# Shaping a nanobody against TonB

The target is a TonB C-terminal domain-containing protein from Marinobacter. Its site combines a strand, a helix and nearby loops.

Target sequence: METAPTTVSADSKAGAPPSDPIPDATPADVTRISQSPSEQDPYLVRLAVHLAHELERLKIPAIGQLSEKTRMEIELHLMKNGTLTRARVTKSTGIKRIDQAAYRAALAASPYPEPPPDNDNQDRFEVELVFSPKRL

Starting nanobody: QVQLQESGGGLVQPGGSLRLSCAASGSDDLPDWMGWYRQPPGKQREWVATIFLRGKPHYADSVKGRFAISRDNAKNTVYLQMNDLKPEDTAVYYCNASIDNEESWGQGTQVTVSS

Predicted structure:
Amino acid sequence: METAPTTVSADSKAGAPPSDPIPDATPADVTRISQSPSEQDPYLVRLAVHLAHELERLKIPAIGQLSEKTRMEIELHLMKNGTLTRARVTKSTGIKRIDQAAYRAALAASPYPEPPPDNDNQDRFEVELVFSPKRL
Amino acid sequence: QVQLQESGGGLVQPGGSLRLSCAASGSDDLPDWMGWYRQPPGKQREWVATIFLRGKPHYADSVKGRFAISRDNAKNTVYLQMNDLKPEDTAVYYCNASIDNEESWGQGTQVTVSS
């Protein structure tokens, strides 16, 4: 029965390839990094997703050790072509290593998606990241 | 923890040149990036130029082709060569830099372009 959620819900495939999810009982946790679910500006969502992918690629141990949902904000200054000219963590996670990793990821992630055309010449963007531990 | 000290400002006639310097001290590490901002009289501070530790310099459109940013890592110093100065370039110029998300600003140096 292919409608059984067993492939993704009840089957015993712990540690299987990503296409075969199994209910996870291992002590190893993976923290997801994402945009804020309350963010309504599509461009800020694109920036957050772009930065989150870079940060997840770095596999920072301190992020994986988080025990509760955590948020941060990063101020990005971008040229019209998406090139970063300045980055700063404006809302700390409370953990210096994570703040520094996010700052490093922001530098490495340049160029970003190009800002939408507008008449205000906006170059400063506040991006919120959400860190969601697997088992909270 | 890095301290920044600007120098090289002054009074200059339109069309003239100045070279600003900003020396960084108080850290063994080089800044990830260093930059210049300016605040014209009665206006908000605006970005002028940035140079990364390993990368090309970037400029605001208003100064591109007239200003050149460079850094000397042995002296931990950033420079702003300002050519073809115009009255609208009159401002307090601020240096800033960041090491591992620790951002610092200088106290500013006055540039006045006037007859």
């Amino acid at each position: 029965m292919e409608t059984a959620p067993t492939t993704v819900s009840a089957d015993s495939k712990a540690g299987a390839p990503p296409s075969d999810p199994i209910p996870d009982a291992t002590p190893a946790d993976v923290t997801r990094i994402s945009q804020s679910p309350s963010e309504q500006d599509p461009y800020l969502v694109r920036l957050a997703v772009h930065l989150a992918h870079e940060l997840e690629r770095l596999k920072i141990p301190a992020i994986g050790q988080l025990s509760e949902k955590t948020r941060m904000e990063i101020e990005l200054h971008l040229m019209k072509n998406g090139t970063l000219t300045r980055a700063r963590v404006t809302k700390s996670t409370g953990i210096k290593r994570i703040d520094q990793a996010a700052y490093r990821a922001a530098l490495a992630a340049s160029p970003y998606p190009e800002p939408p055309p507008d008449n205000d010449n906006q170059d400063r963007f506040e991006v919120e990241l959400v860190f969601s531990p697997k088992r909270l | 923890q890095v301290q920044l000290q600007e120098s090289g400002g002054g009074l200059v006639q339109p069309g003239g040149s100045l070279r600003l310097s900003c020396a960084a001290s108080g850290s063994d590490d080089l800044p990830d990036w260093m930059g210049w901002y300016r605040q014209p009289p009665g206006k908000q501070r605006e970005w002028v130029a940035t140079i990364f530790l390993r990368g090309k310099p970037h400029y605001a459109d208003s100064v591109k082709g007239r200003f050149a940013i460079s850094r000397d890592n042995a002296k931990n110093t950033v420079y702003l060569q300002m050519n073809d100065l115009k009255p609208e370039d009159t401002a307090v110029y601020y240096c800033n830099a960041s090491i591992d998300n620790e951002e610092s600003w200088g106290q500013g140096t006055q540039v006045t372009v006037s007859s």

The target strand spans T85 to V89, and the helix presents D99, Q100, Y103, R104 and L107. Numbering is sequential along each chain, with no antibody scheme. All structures and binding changes here come from computation rather than laboratory measurement. Each step makes substitutions in the reference, the best nanobody so far, and is compared with it.

## 1. D32S + F52G + D100E

Binder D32 (CDR1) touches target Y103 and L107, and both it and D100 (CDR3) form salt bridges with target R104. Binder F52 (CDR2) rests on target L84 and T85. What happens when all three change?

The variant is predicted to bind far more weakly, with no reliable pose. Losing a charge and an aromatic ring may explain this, but the effects cannot be separated.

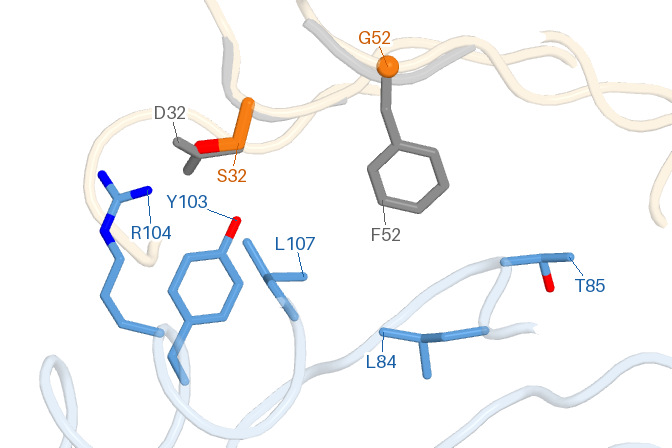
D32S and F52G on the reference pose, old side chains gray and new orange, with target L84, T85, Y103, R104 and L107 in blue. Here and below, any dashes link polar atoms that lie close in one sampled model; some don't hold up in repeat predictions, and the text doesn't count them.

## 2. W33Y + R54N + D100F

Binder W33 (CDR1) lies against target R86 and hydrogen-bonds to target Y103, R54 (CDR2) has no lasting contact, and D100 pairs with target R104. How does this set fare?

It is predicted to bind more tightly and becomes the reference. Y33 touches target R86 and L107, N54 stays free, and F100 covers target D99, Q100 and Y103. A ring against the helix may outweigh the lost salt bridge and hydrogen bonds, though no substitution earns credit alone.

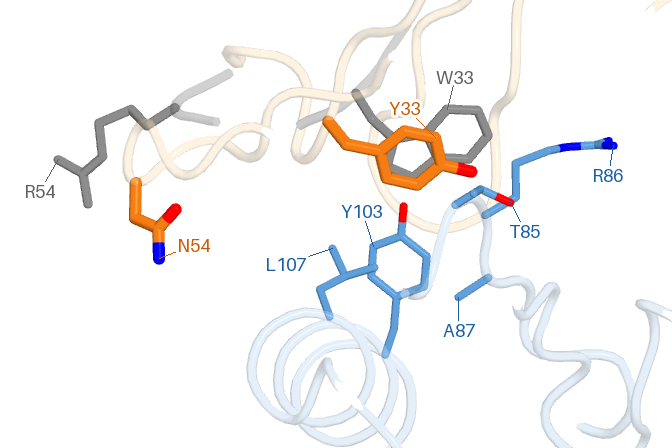
W33Y and R54N with target R86, A87, Y103 and L107.

## 3. H58Y + S98N + N101H + E103P

Binder H58 (CDR2) touches target T83. In CDR3, S98 hydrogen-bonds to target Y103, N101 bonds to the target V89 backbone, and E103 pairs with target R86. What follows from replacing them?

Predicted binding is far weaker, and the pose is uncertain. Several polar contacts are disturbed at once, and proline may also distort the loop.

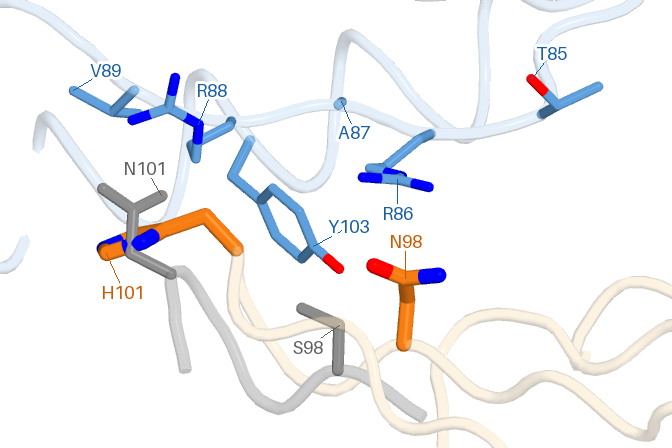
N101H and S98N with target T85 to V89 and Y103.

## 4. N101F

Binder N101 sits against target R88 and V89, hydrogen-bonding to the latter's backbone. What does phenylalanine do here?

This design is predicted to bind more weakly. F101 reaches target V89, D99, Q100 and Y103, but the backbone bond disappears and binder F100 loses target D99. The amide probably suits the strand better than a ring competing with its neighbor.

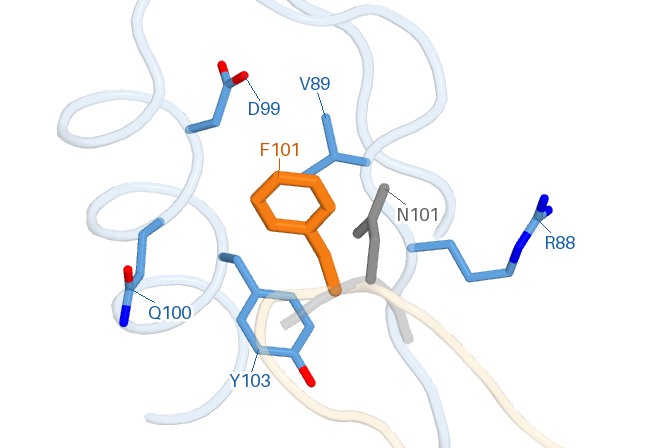
N101F with target R88, V89, D99, Q100 and Y103.

## 5. S98A

Binder S98 hydrogen-bonds to target Y103. What is the effect of removing its hydroxyl?

The nanobody is predicted to bind more tightly, so A98 is carried forward. Alanine only grazes target Y103, while binder F100 gains contact with target V89. The smaller residue may let that ring settle better.

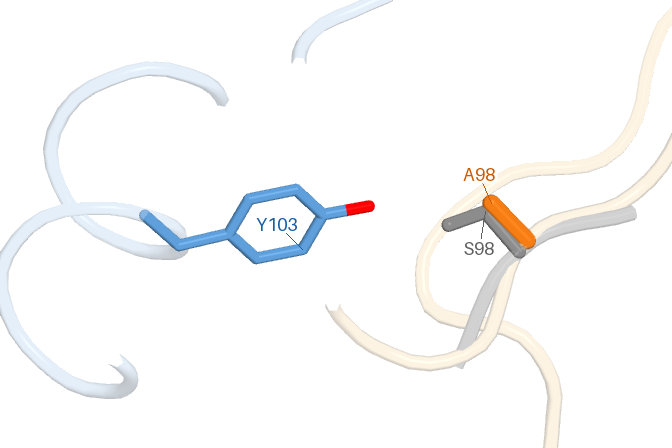
S98A with target Y103.

## 6. K56R

Binder K56 (CDR2) has no consistent partner on the target. How does arginine compare?

Predicted binding is about the same, and the reference keeps lysine. R56 hydrogen-bonds to the target S110 backbone, apparently to little benefit.

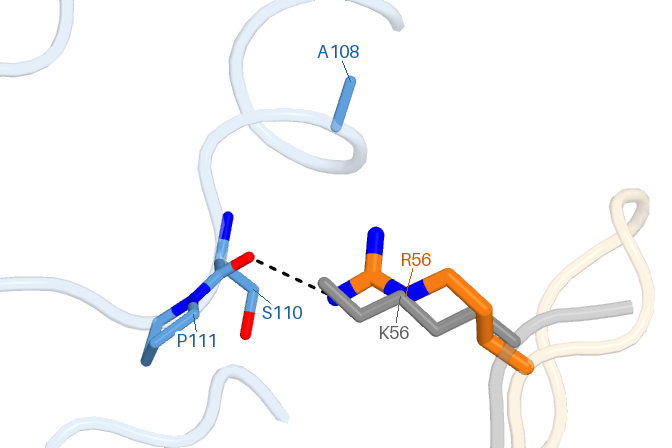
K56R with target A108, S110 and P111.

## 7. K56Y + F100W + N101F

Binder K56 is unengaged, F100 contacts target V89 and the helix, and N101 holds the target strand. What comes of bulkier aromatic residues at all three?

The result is predicted to bind far more weakly and has no dependable placement. N101F was unfavorable alone, and tryptophan beside it may add crowding.

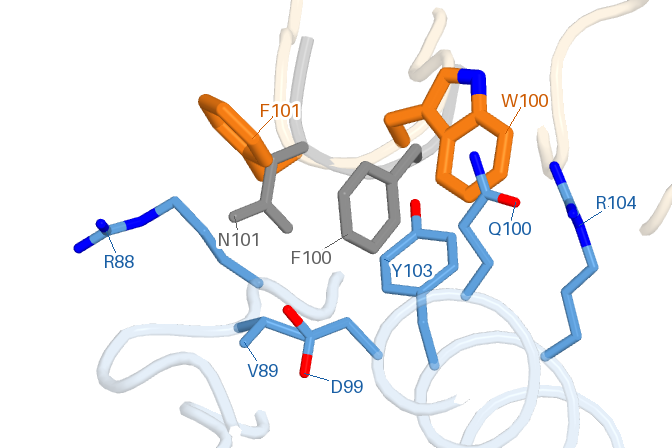
F100W and N101F on the reference pose, with target R88, V89, D99, Q100 and Y103.

## 8. D32I + Y33R + H58Y

Binder D32 pairs with target R104, Y33 touches target R86, L107 and the A87 backbone, and H58 meets target T83. Which way does binding move?

It is predicted to be far weaker, with no trustworthy pose. Removing an acid and adding a base near the target's arginines plausibly creates a charge mismatch.

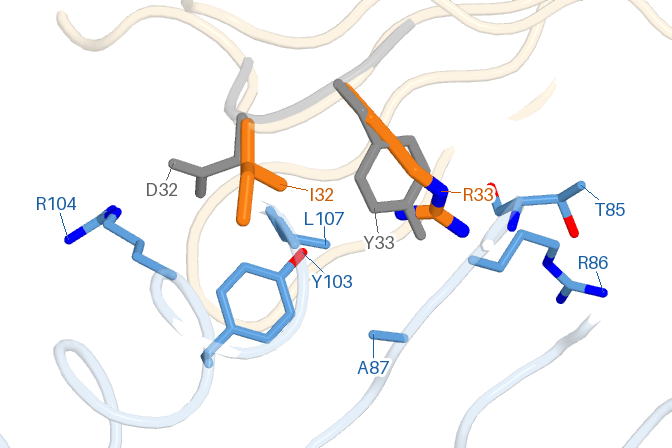
Y33R and D32I on the reference pose, with target R86, A87, R104 and L107.

## 9. K56R + P57I

Neither K56 nor P57 in the binder's CDR2 keeps contact with the target. What does changing both do?

The pair is predicted to bind more tightly and enters the reference. R56 again bonds to the target S110 backbone, while I57 finds no regular partner. Since K56R alone was neutral, replacing proline likely matters, by itself or together with arginine. The contacts do not show why.

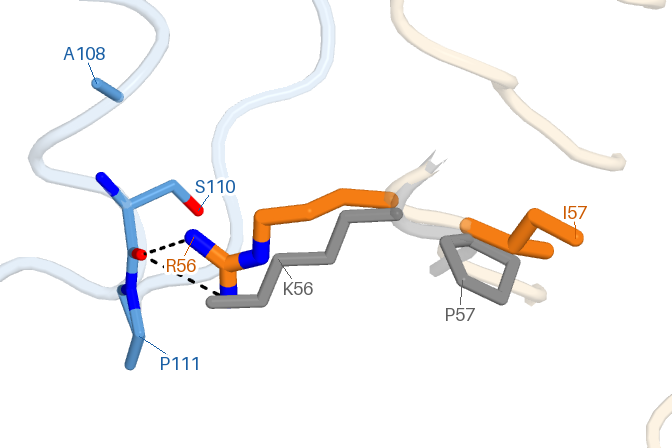
K56R and P57I with target A108, S110 and P111.

## 10. Y33T + F52N + N101I + E103F

Binder Y33 and F52 now both touch target L107, Y33 and E103 engage target R86, and N101 bonds to target V89. How do these substitutions turn out?

Far weaker binding is predicted, and the model finds no clear pose. Stripping away aromatic packing and polar links together probably leaves too little to anchor the nanobody.

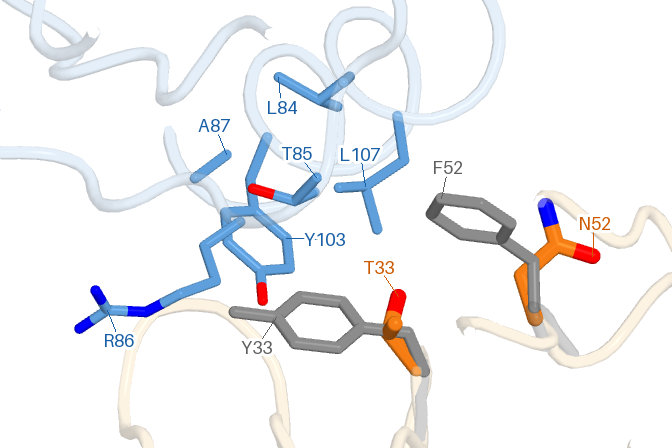
Y33T and F52N on the reference pose, with target L84 to A87, Y103 and L107.

## 11. L30P + P31M + H58Y + E102D

Binder H58 touches target T83 and hydrogen-bonds to target S110. L30 and P31 (CDR1) and E102 (CDR3) lack stable contacts. What is the combined effect?

This variant is predicted to bind more tightly, and all four substitutions are kept. Y58 retains target T83 but loses the S110 bond, and the other three remain unengaged. Binder Y33 regains a hydrogen bond to the target A87 backbone, suggesting an indirect effect through loop shape.

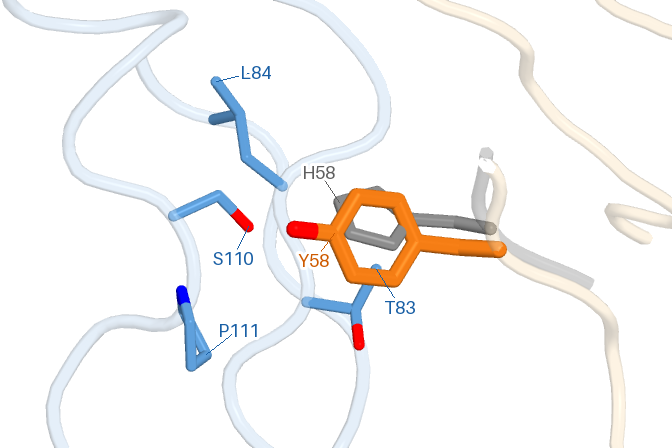
H58Y with target T83, L84, S110 and P111.

## 12. D32S + F52I + R56Y + E103Y

Binder D32 and E103 pair with target R104 and R86 respectively, F52 touches target L107, and R56 bonds to target S110. Where does this step lead?

The design is predicted to bind far more weakly, leaving its pose unresolved. Loss of the acids facing the target's arginines is a likely contributor.

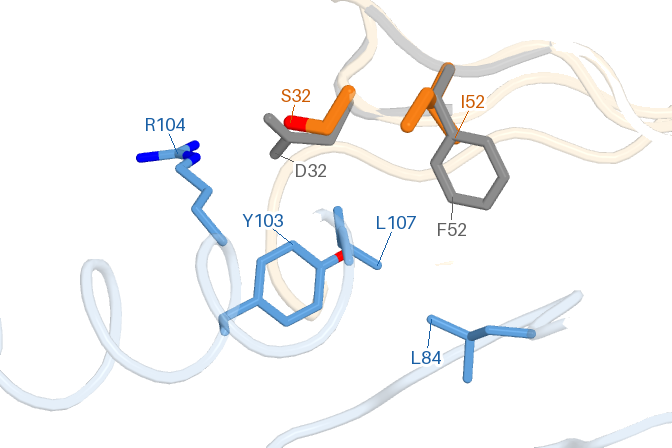
D32S and F52I on the reference pose, with target L84, Y103, R104 and L107.

## 13. Y33R

Binder Y33 leans on target R86 and L107 and bonds to the A87 backbone. How does arginine fare on its own?

It is predicted to bind more weakly. R33 still touches target R86 but loses the other contacts, and binder D32 comes away from target L107. Repulsion between the neighboring positive charges probably adds to the cost.

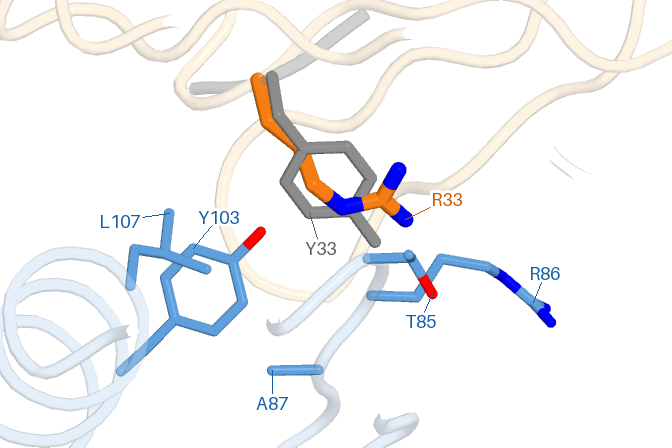
Y33R with target R86, A87, Y103 and L107.

## 14. R56N

Binder R56 hydrogen-bonds to the target S110 backbone. What happens with a shorter, neutral side chain?

Predicted binding is essentially unchanged, and R56 stays in the reference. N56 makes no lasting contact, so the bond appears dispensable, consistent with step 6.

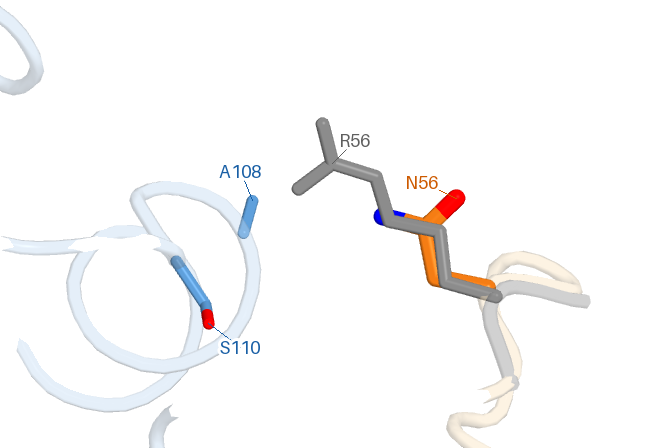
R56N with target A108 and S110.

## 15. F52W + R56F + F100Y

Binder F52 touches target L107, R56 reaches target S110, and F100 lies on target D99, Q100 and Y103. What do these aromatic substitutions bring?

The variant is predicted to bind more weakly. W52 adds target L84, Y100 adds target V89 and a bond from its own backbone to target Y103, and F56 loses target S110. These contacts do not readily explain the decline.

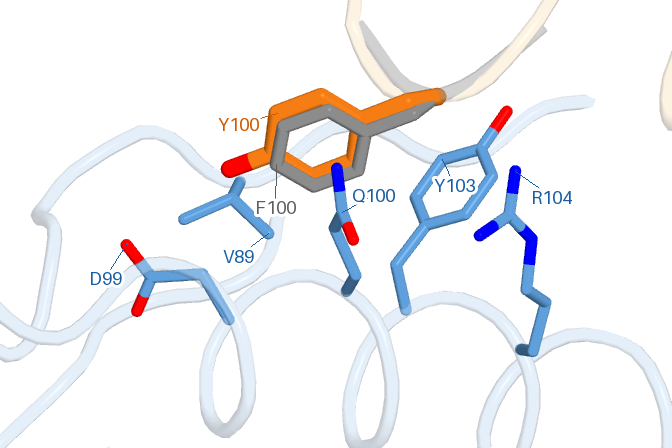
F100Y with target V89, D99, Q100, Y103 and R104.

## 16. E103L

Binder E103 forms a salt bridge with target R86. How does leucine compare?

Weaker binding is predicted, so the reference stands. The nanobody adopts a different pose, with its L103 against target L107. The salt bridge probably helps set its orientation.

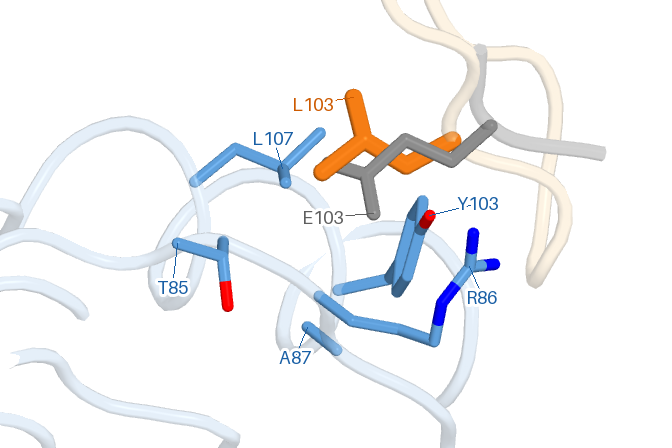
E103L, with the earlier binder laid onto the new pose, beside target R86, Y103 and L107.

## What this target wants

The best design is the one from step 11, predicted to bind far more tightly than the start, with a confidently modelled interface. It carries L30P + P31M + W33Y + R54N + K56R + P57I + H58Y + S98A + D100F + E102D.

Final nanobody: QVQLQESGGGLVQPGGSLRLSCAASGSDDPMDYMGWYRQPPGKQREWVATIFLNGRIYYADSVKGRFAISRDNAKNTVYLQMNDLKPEDTAVYYCNAAIFNDESWGQGTQVTVSS

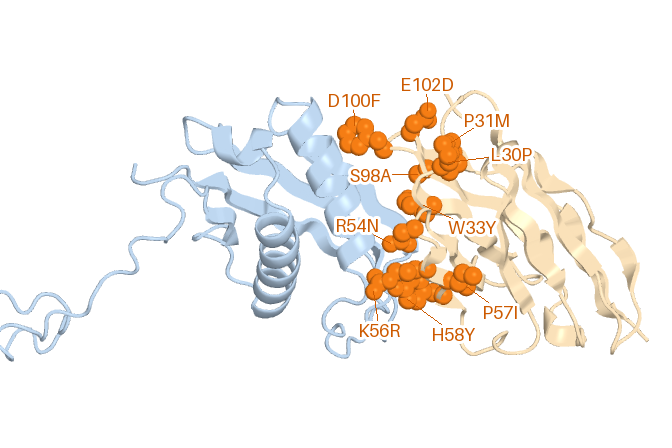
The final complex, target pale blue and binder pale orange, with side chains that differ from the start as orange spheres.

The predictions favor aromatic packing flanked by acids. Binder F100 covers the target helix, Y33 and F52 meet target L107, and D32 and E103 pair with target R104 and R86. The amide of binder N101 suits the target V89 backbone, and a small alanine suits binder position 98. Binder Y58 rests on target T83, while framework W47 touches target M79, T83 and T85, and W105 touches target R86.

Single substitutions support the choices at binder positions 33, 98, 101 and 103, and show that 56 accepts either arginine or asparagine. Evidence for 32, 52 and 100 comes only from combined changes. The predictions argue against positive charge at 33, hydrophobic replacements at 101 or 103, and assuming that larger rings or extra hydrogen bonds will help.